# Designing a nanobody against a dual specificity phosphatase

The target is the catalytic domain of a dual specificity phosphatase from Acidobacteriaceae.

Target sequence: MIQVYPNLFVGSQDDYEMGRNEFGSWLVIQACKEPYHRQALGYTGRAVSKDHPEYLIAKRDNRLILNLVDAADPAYIPDEIMDTAISEIHAALARGQQVFVHCNQGHSRSPAIAMLYMGTHTDVLPLSFEDARVTFSGIYPPFAPAGGTSGFLRRRWLLLR

Starting nanobody, numbered sequentially along the chain: QVQLVESGGGLVRPGGSLRLSCAASGSIFSSAHMGWYRQAPGKQRELVARILTSGGTRYADSVKGRFTISRDNAKNAVYLQMNSLKPEDTAVYYCNAMDPFIPLSHYWGQGTQVTVSS

Predicted complex (target, then binder):
Amino acid sequence: MIQVYPNLFVGSQDDYEMGRNEFGSWLVIQACKEPYHRQALGYTGRAVSKDHPEYLIAKRDNRLILNLVDAADPAYIPDEIMDTAISEIHAALARGQQVFVHCNQGHSRSPAIAMLYMGTHTDVLPLSFEDARVTFSGIYPPFAPAGGTSGFLRRRWLLLR
Amino acid sequence: QVQLVESGGGLVRPGGSLRLSCAASGSIFSSAHMGWYRQAPGKQRELVARILTSGGTRYADSVKGRFTISRDNAKNAVYLQMNSLKPEDTAVYYCNAMDPFIPLSHYWGQGTQVTVSS
């Protein structure tokens, strides 16, 4: 896992599972429908009802568990998921808590959340999306966002301007 | 609940100056990012300037060096000093507050018209 901002770390599922016993005092954001959101809700079928109160987001102890897949189309990434994640990061960092954001491979969903946080609640990234992407890739070299996450970030950078 | 009220807009000649003020009501101000956006007819609303709770500022390239955002937490106010105004600065200017602790929280004022014309 890599530190991208004071007390904010990004990585993969493997990073989480290797260090699992060390995150008890951290906020852990799991940007992974599979396996974590499915496990939290306890369903075995393909999907849970959209009416389920935890359909988008489940909270379990120190984990914020997101129903997020690495979609090709940004229209399938809910603003509620992303905005809840960055508000929780802000609150955790404001109280001096360490935050770990991970997805399955650590290339798309989890770094996208961290980049969105840094663009929204800090002044460390440029207002231009292209410049911000270059800057963030220097901080987090594994960054390789899929079409959905890349398009979502580009849209959010336009709103910030 | 939060209310934002802009003032200080008006008609000014090119090269002139204006100071916009935004008065915020409610307890959110000290914990909110504040900003000024503008919208010209037929165009998208665009960010002009932001000031974070930390005091960090960001400006659109088109206004850097001419505009200055500031905040006064004791008065629950944010200001935009606009110097060297150009006709392309003509727009409705909106005050914005965003509470970083509440997801999807954006609060908007009603807007104040700025017109830069000979």
């Amino acid at each position: 896992m890599i530190q991208v901002y004071p007390n904010l770390f990004v990585g993969s599922q493997d990073d989480y599972e290797m260090g699992r016993n060390e995150f008890g005092s951290w906020l852990v954001i799991q940007a992974c429908k599979e396996p974590y959101h499915r496990q939290a809700l306890g369903y075995t079928g393909r999907a849970v009802s959209k009416d389920h109160p935890e359909y988008l987001i489940a909270k379990r102890d120190n984990r914020l568990i997101l129903n997020l897949v690495d979609a090709a189309d940004p229209a399938y990434i809910p603003d509620e998921i992303m905005d809840t994640a960055i508000s929780e990061i802000h609150a955790a960092l404001a109280r001096g808590q360490q935050v770990f954001v991970h997805c399955n491979q650590g290339h798309s969903r989890s770094p996208a959340i961290a980049m969105l946080y840094m663009g929204t609640h800090t002044d460390v990234l440029p207002l231009s999306f292209e410049d911000a992407r270059v800057t963030f890739s220097g901080i987090y070299p594994p960054f390789a966002p899929a079409g959905g996450t890349s398009g979502f970030l580009r849209r959010r950078w336009l709103l910030l301007r | 609940q939060v209310q934002l009220v802009e003032s200080g807009g008006g008609l000014v000649r090119p090269g002139g100056s204006l100071r916009l003020s935004c008065a915020a009501s409610g307890s959110i101000f000290s914990s909110a990012h504040m900003g000024w956006y503008r919208q010209a007819p037929g165009k998208q609303r665009e960010l002009v300037a932001r000031i974070l709770t930390s005091g960090g500022t960001r400006y659109a390239d088109s206004v850097k060096g001419r505009f200055t955002i500031s905040r006064d937490n004791a008065k629950n106010a944010v200001y935009l000093q606009m110097n060297s105004l150009k006709p392309e600065d003509t727009a409705v200017y909106y005050c914005n507050a965003m509470d970083p602790f509440i997801p999807l929280s954006h609060y908007w004022g009603q807007g104040t018209q700025v017109t830069v014309s000979s």

All structures and binding outcomes here are computer predictions, not measurements.

## 1. G56N

Q: Binder G56, in CDR2, only grazes target D123. What happens when it becomes asparagine?

A: Binding is predicted to weaken sharply, and the variant has no reliable placement on the target. The loop may need a backbone shape that glycine adopts more easily. The starting design remains the current lead.

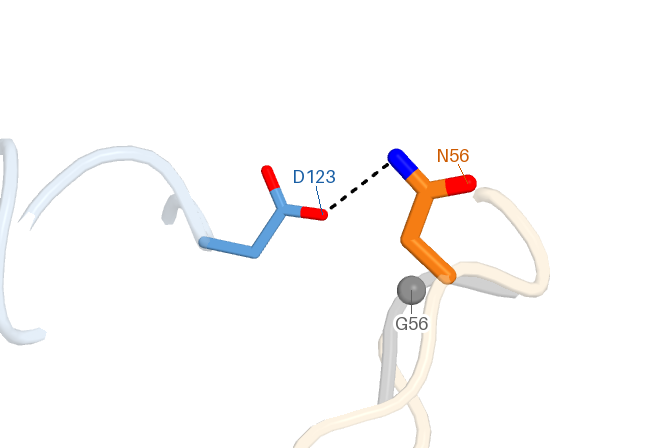
G56N near target D123, with the old side chain in gray, the new one in orange and target residues in blue. The close-ups each come from a single predicted structure, whose polar contacts are dashed; the text counts only contacts that most of the models share.

## 2. I102A

Q: Binder I102, in CDR3, makes marginal contact with target S87. How does the smaller alanine compare?

A: The substitution is expected to help, and this variant becomes the current lead. A102 still just brushes S87, but binder P103 gains contact with target I86 and T120, and binder L52 with target H121. Binder M98 and P100 lose H121, and binder F101 loses target H90. Removing bulk may let the loop settle differently.

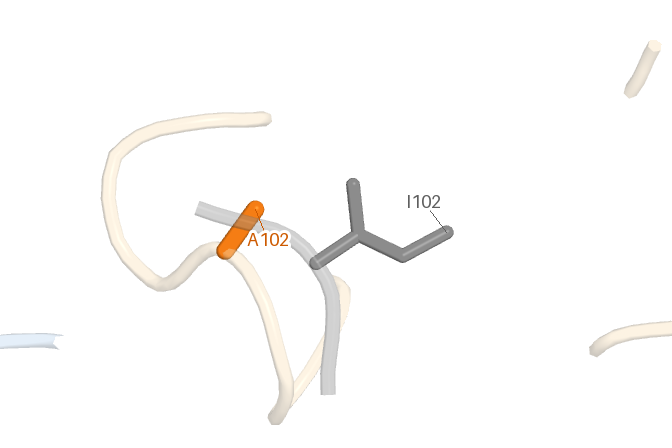
Close-up of I102A in the binder.

## 3. T57S

Q: Binder T57, in CDR2, lies at the fringe of target D123. Does serine, which lacks its methyl group, make a difference?

A: Predicted binding is essentially unchanged, so T57 stays. Serine makes the same faint contact, while binder R50 adds a hydrogen bond to the backbone of target T122. The methyl seems to matter little.

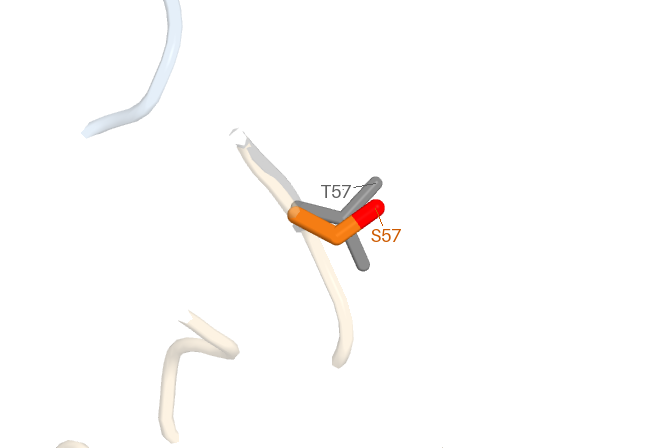
Close-up of T57S in the binder.

## 4. H33D

Q: Binder H33, in CDR1, rests against target H121 and hydrogen-bonds to it. What does aspartate do here?

A: It is computed to be highly unfavorable, leaving no dependable model of the complex. A short, charged side chain probably cannot replace a ring that offers both packing surface and a hydrogen bond. H33 is retained.

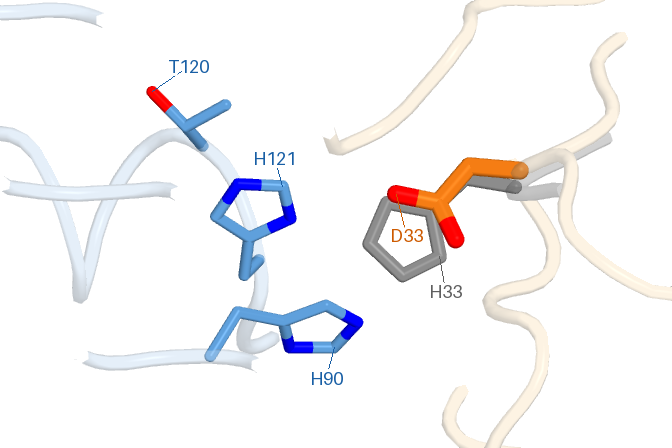
H33D with target H90, T120 and H121.

## 5. R50H

Q: Binder R50, in CDR2, hydrogen-bonds to the backbone of target T120. How does histidine fare in its place?

A: The change is computed to be about neutral and is not kept. H50 gives up that bond and only skims target L127. Binder Y37 gains a hydrogen bond to the backbone of target L160 and binder F101 regains target H90, while binder M98 loses T120. The gains may offset the losses.

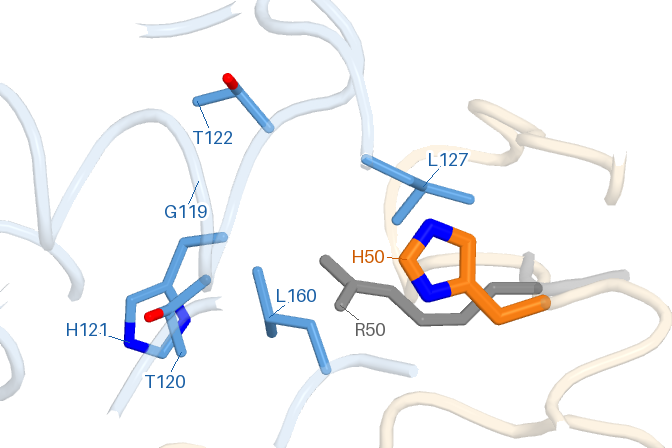
R50H with target residues including T120, L127 and L160.

## 6. L52N

Q: Binder L52, in CDR2, nestles against target H121, T122 and D123. What if it becomes asparagine, similar in size but polar?

A: This is expected to hurt badly, and no convincing bound arrangement emerges. Although these target residues are polar, their carbon surfaces apparently suit leucine better than an amide. The current lead stands.

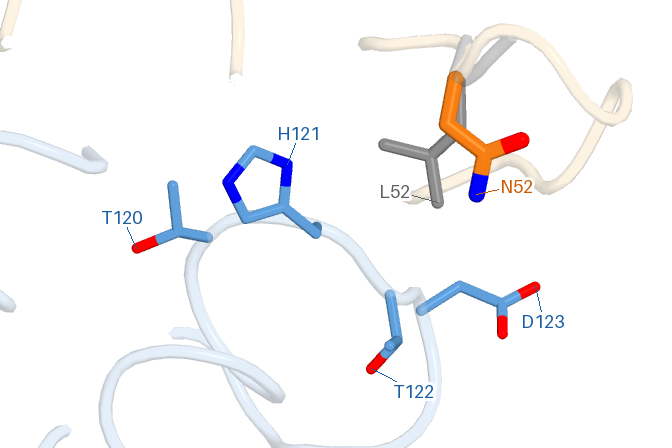
L52N with target T120, H121, T122 and D123.

## 7. L52G

Q: What follows if glycine replaces binder L52, removing the side chain that covers target H121 through D123?

A: Predicted binding falls steeply, and the nanobody's position becomes uncertain. Glycine probably leaves a gap and loosens the loop, so L52 stays.

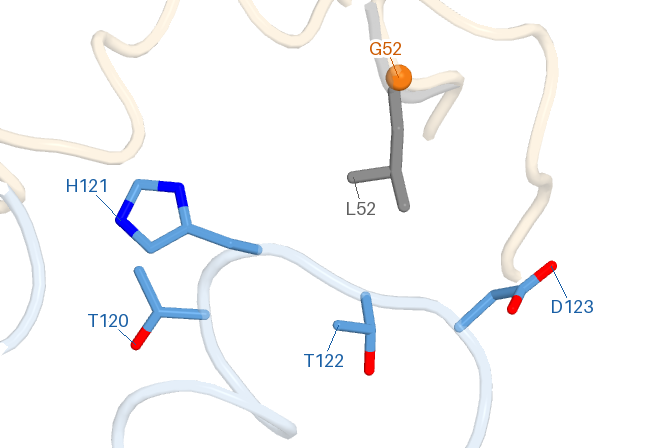
L52G with target T120, H121, T122 and D123.

## 8. R50Y

Q: Binder R50 bonds to the backbone of target T120. How does tyrosine, a ring with its own hydrogen-bonding group, compare?

A: Tyrosine is computed to be very unfavorable and yields no trustworthy complex. Since histidine was tolerated without that bond, the larger rigid ring is a likelier cause than the lost bond. R50 is kept.

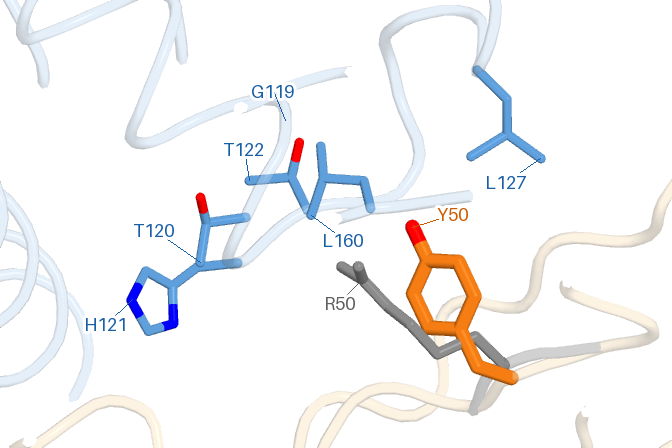
R50Y with target residues including T120, L127 and L160.

## 9. L104Y

Q: Binder L104, in CDR3, lies against target D79 and R156. What is the effect of tyrosine here?

A: The substitution is predicted to weaken binding greatly, with no reliable fit to the target. The longer aromatic side chain may crowd the target helices where leucine sits. L104 remains.

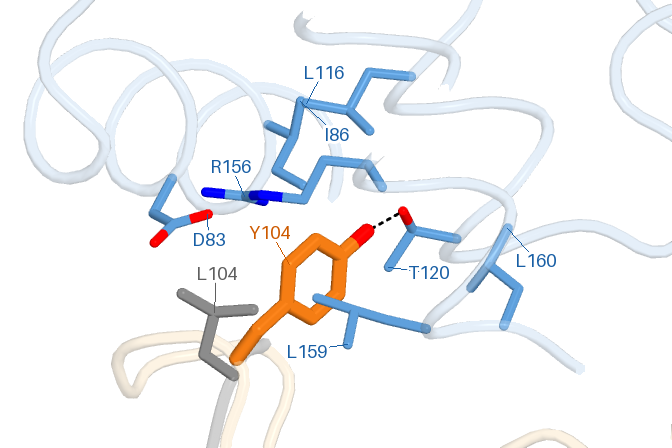
L104Y with target residues including D83, I86, R156 and L160.

## 10. R58F

Q: Binder R58, in CDR2, hydrogen-bonds to the backbone of target G119, T122, L125 and P126, and leans on D123 and L127. What does phenylalanine change?

A: It is expected to hurt, so R58 stays. F58 contacts T122, D123 and L127, and binder F101 regains target H90, but the arginine's hydrogen bonds vanish. This target loop likely favors a donor for its backbone carbonyls, which phenylalanine's ring cannot supply.

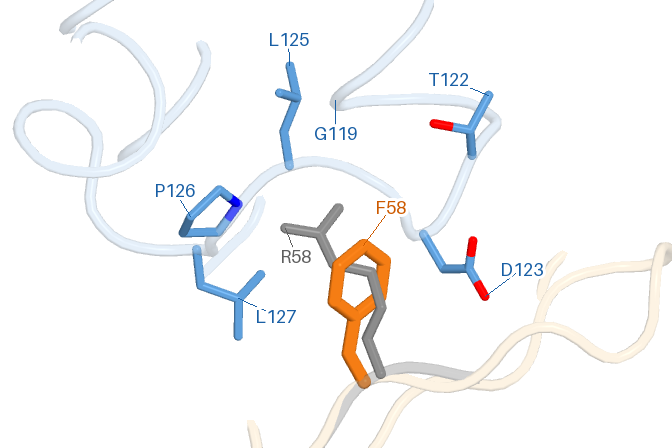
R58F with target G119, T122, D123, L125, P126 and L127.

## 11. P100V

Q: Binder P100, in CDR3, touches target H90 and hydrogen-bonds through its backbone to target S87. What happens with valine?

A: Valine is predicted to strengthen binding greatly, making this variant the current lead. V100 keeps both contacts and also reaches target H121. Binder T57 gains a backbone hydrogen bond to target D123, while binder R58 loses its bond to target T122 and binder M98 draws back from target T120. The branched side chain probably fits better between the histidines, and removing proline's constraint may also contribute.

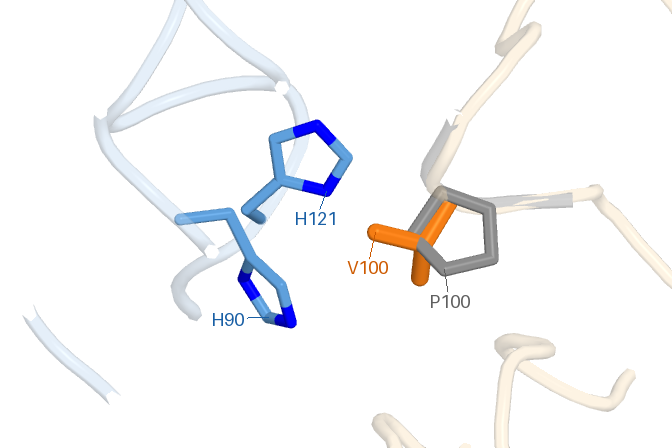
P100V with target H90 and H121.

## 12. F101Y

Q: In the current lead, the backbone of binder F101 hydrogen-bonds to target S87. Does adding a hydroxyl to this CDR3 ring matter?

A: It is expected to make little difference, and F101 is retained. Y101 has only a glancing contact with S87 and its hydroxyl finds no target partner. The contacts do not explain why losing the bond costs so little.

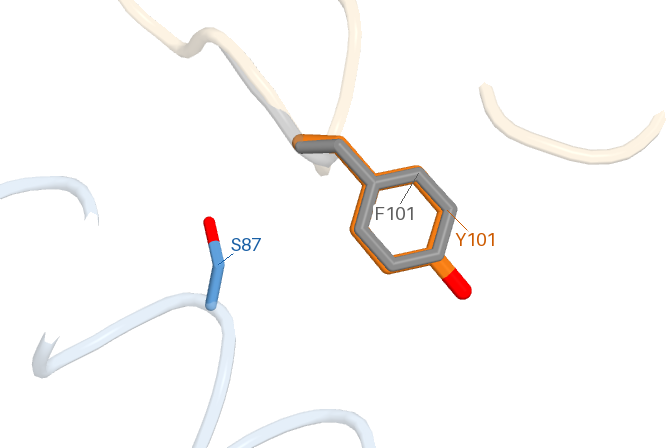
F101Y with target S87.

## 13. R50F

Q: Binder R50 now hydrogen-bonds to the backbone of target L160. How does phenylalanine fare?

A: A severe loss of binding is predicted, and the complex cannot be modelled with confidence. With tyrosine also poor and histidine tolerated, this position seems to dislike large aromatic rings. R50 stays.

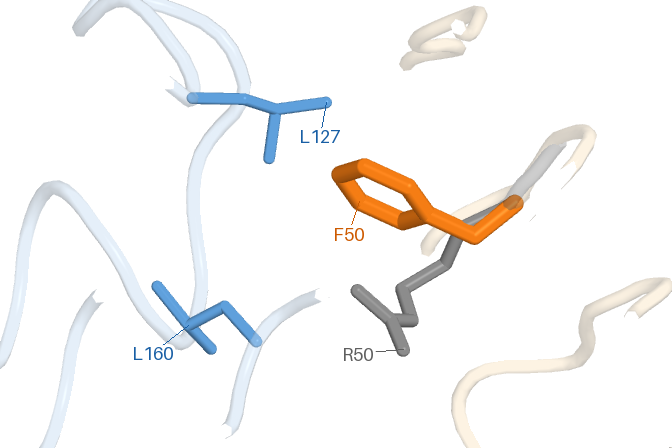
R50F with target L127 and L160.

## 14. M98L

Q: Binder M98, in CDR3, now has just a light contact with target T120. What does leucine, also hydrophobic, do?

A: It is computed to be strongly unfavorable and is dropped. L98 brushes target L160 instead. Binder H33 abandons target H121 for the T120 backbone, and binder L47 loses its packing against target R161. New contacts from binder V100 to T120 and binder F101 to target H90 apparently do not compensate. Methionine's unbranched chain may help position its neighbors.

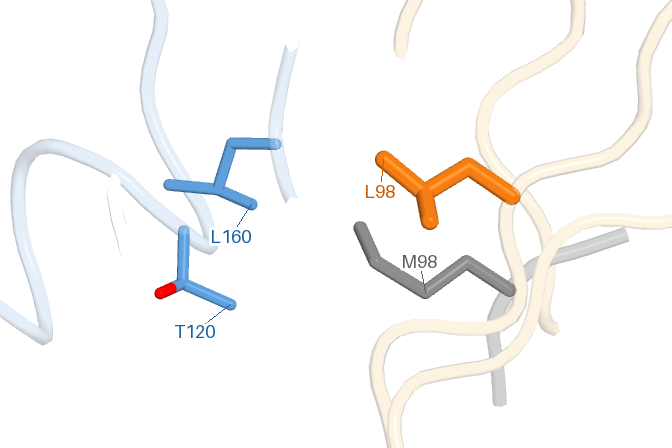
M98L with target T120 and L160.

## 15. L52I

Q: Binder L52 still spans target H121, T122 and D123. What about its isomer, isoleucine?

A: The swap is expected to hurt considerably, so the current lead holds. I52 retains only T122, and binder T57 loses its bond to D123. Binder R50 switches from the backbone of target L160 to that of T120, which binder H33 also bonds. Taken with asparagine and glycine, this suggests that leucine's shape matters as well as its hydrophobicity.

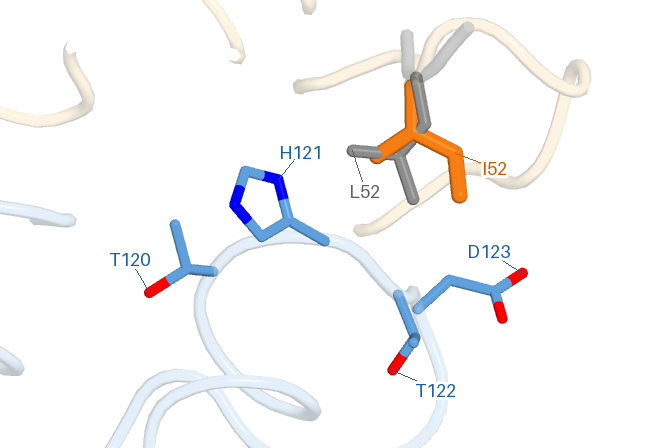
L52I with target T120, H121, T122 and D123.

## 16. T53D

Q: Binder T53, in CDR2, scarcely reaches target H90. What does aspartate bring?

A: The substitution is computed to be favorable and joins the current lead. D53 hydrogen-bonds to H90, probably because its carboxylate is a good acceptor for the histidine's NH.

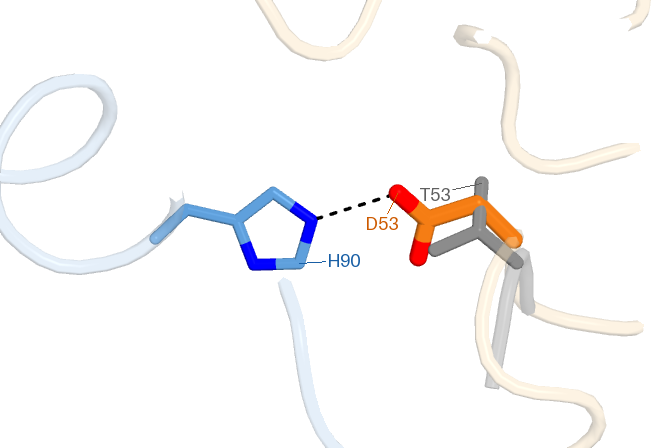
T53D with target H90.

## The final design

The best design carries I102A, P100V and T53D. It is predicted to bind far more strongly than the start, with a confidently modelled interface.

Final sequence: QVQLVESGGGLVRPGGSLRLSCAASGSIFSSAHMGWYRQAPGKQRELVARILDSGGTRYADSVKGRFTISRDNAKNAVYLQMNSLKPEDTAVYYCNAMDVFAPLSHYWGQGTQVTVSS

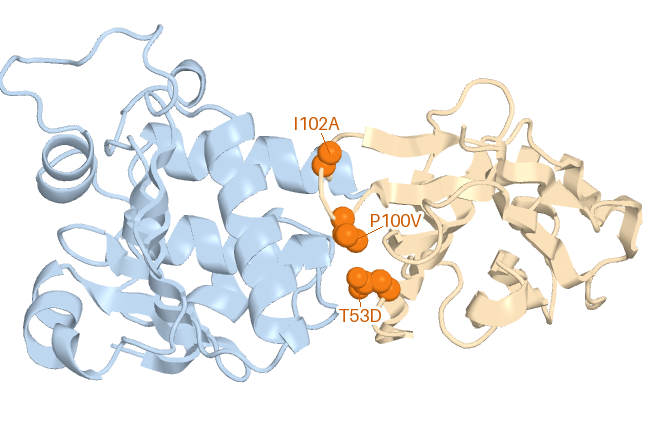
The final complex, with the target in pale blue, the binder in pale orange and side chains that differ from the start as orange spheres.

## What this target wants

The predictions favor a binder that engages target H90 and H121 closely. That means a compact, branched valine at binder position 100 touching both, histidine at 33 against H121, and aspartate at 53 bonding to H90.

Along target G119 to L127, they favor leucine at binder 52 for packing and arginine at 58 for backbone hydrogen bonds. Binder Y37, L47 and R50 meet the target's end at L160 and R161, though histidine is tolerated at 50. Beside the target helices, the predictions favor a small alanine at binder 102 and leucine at 104.

In the binder, they argue against large aromatics at 50, 58 and 104, aspartate at 33, and asparagine in place of G56. Even conservative swaps need caution, since L52I and M98L both carry large predicted costs.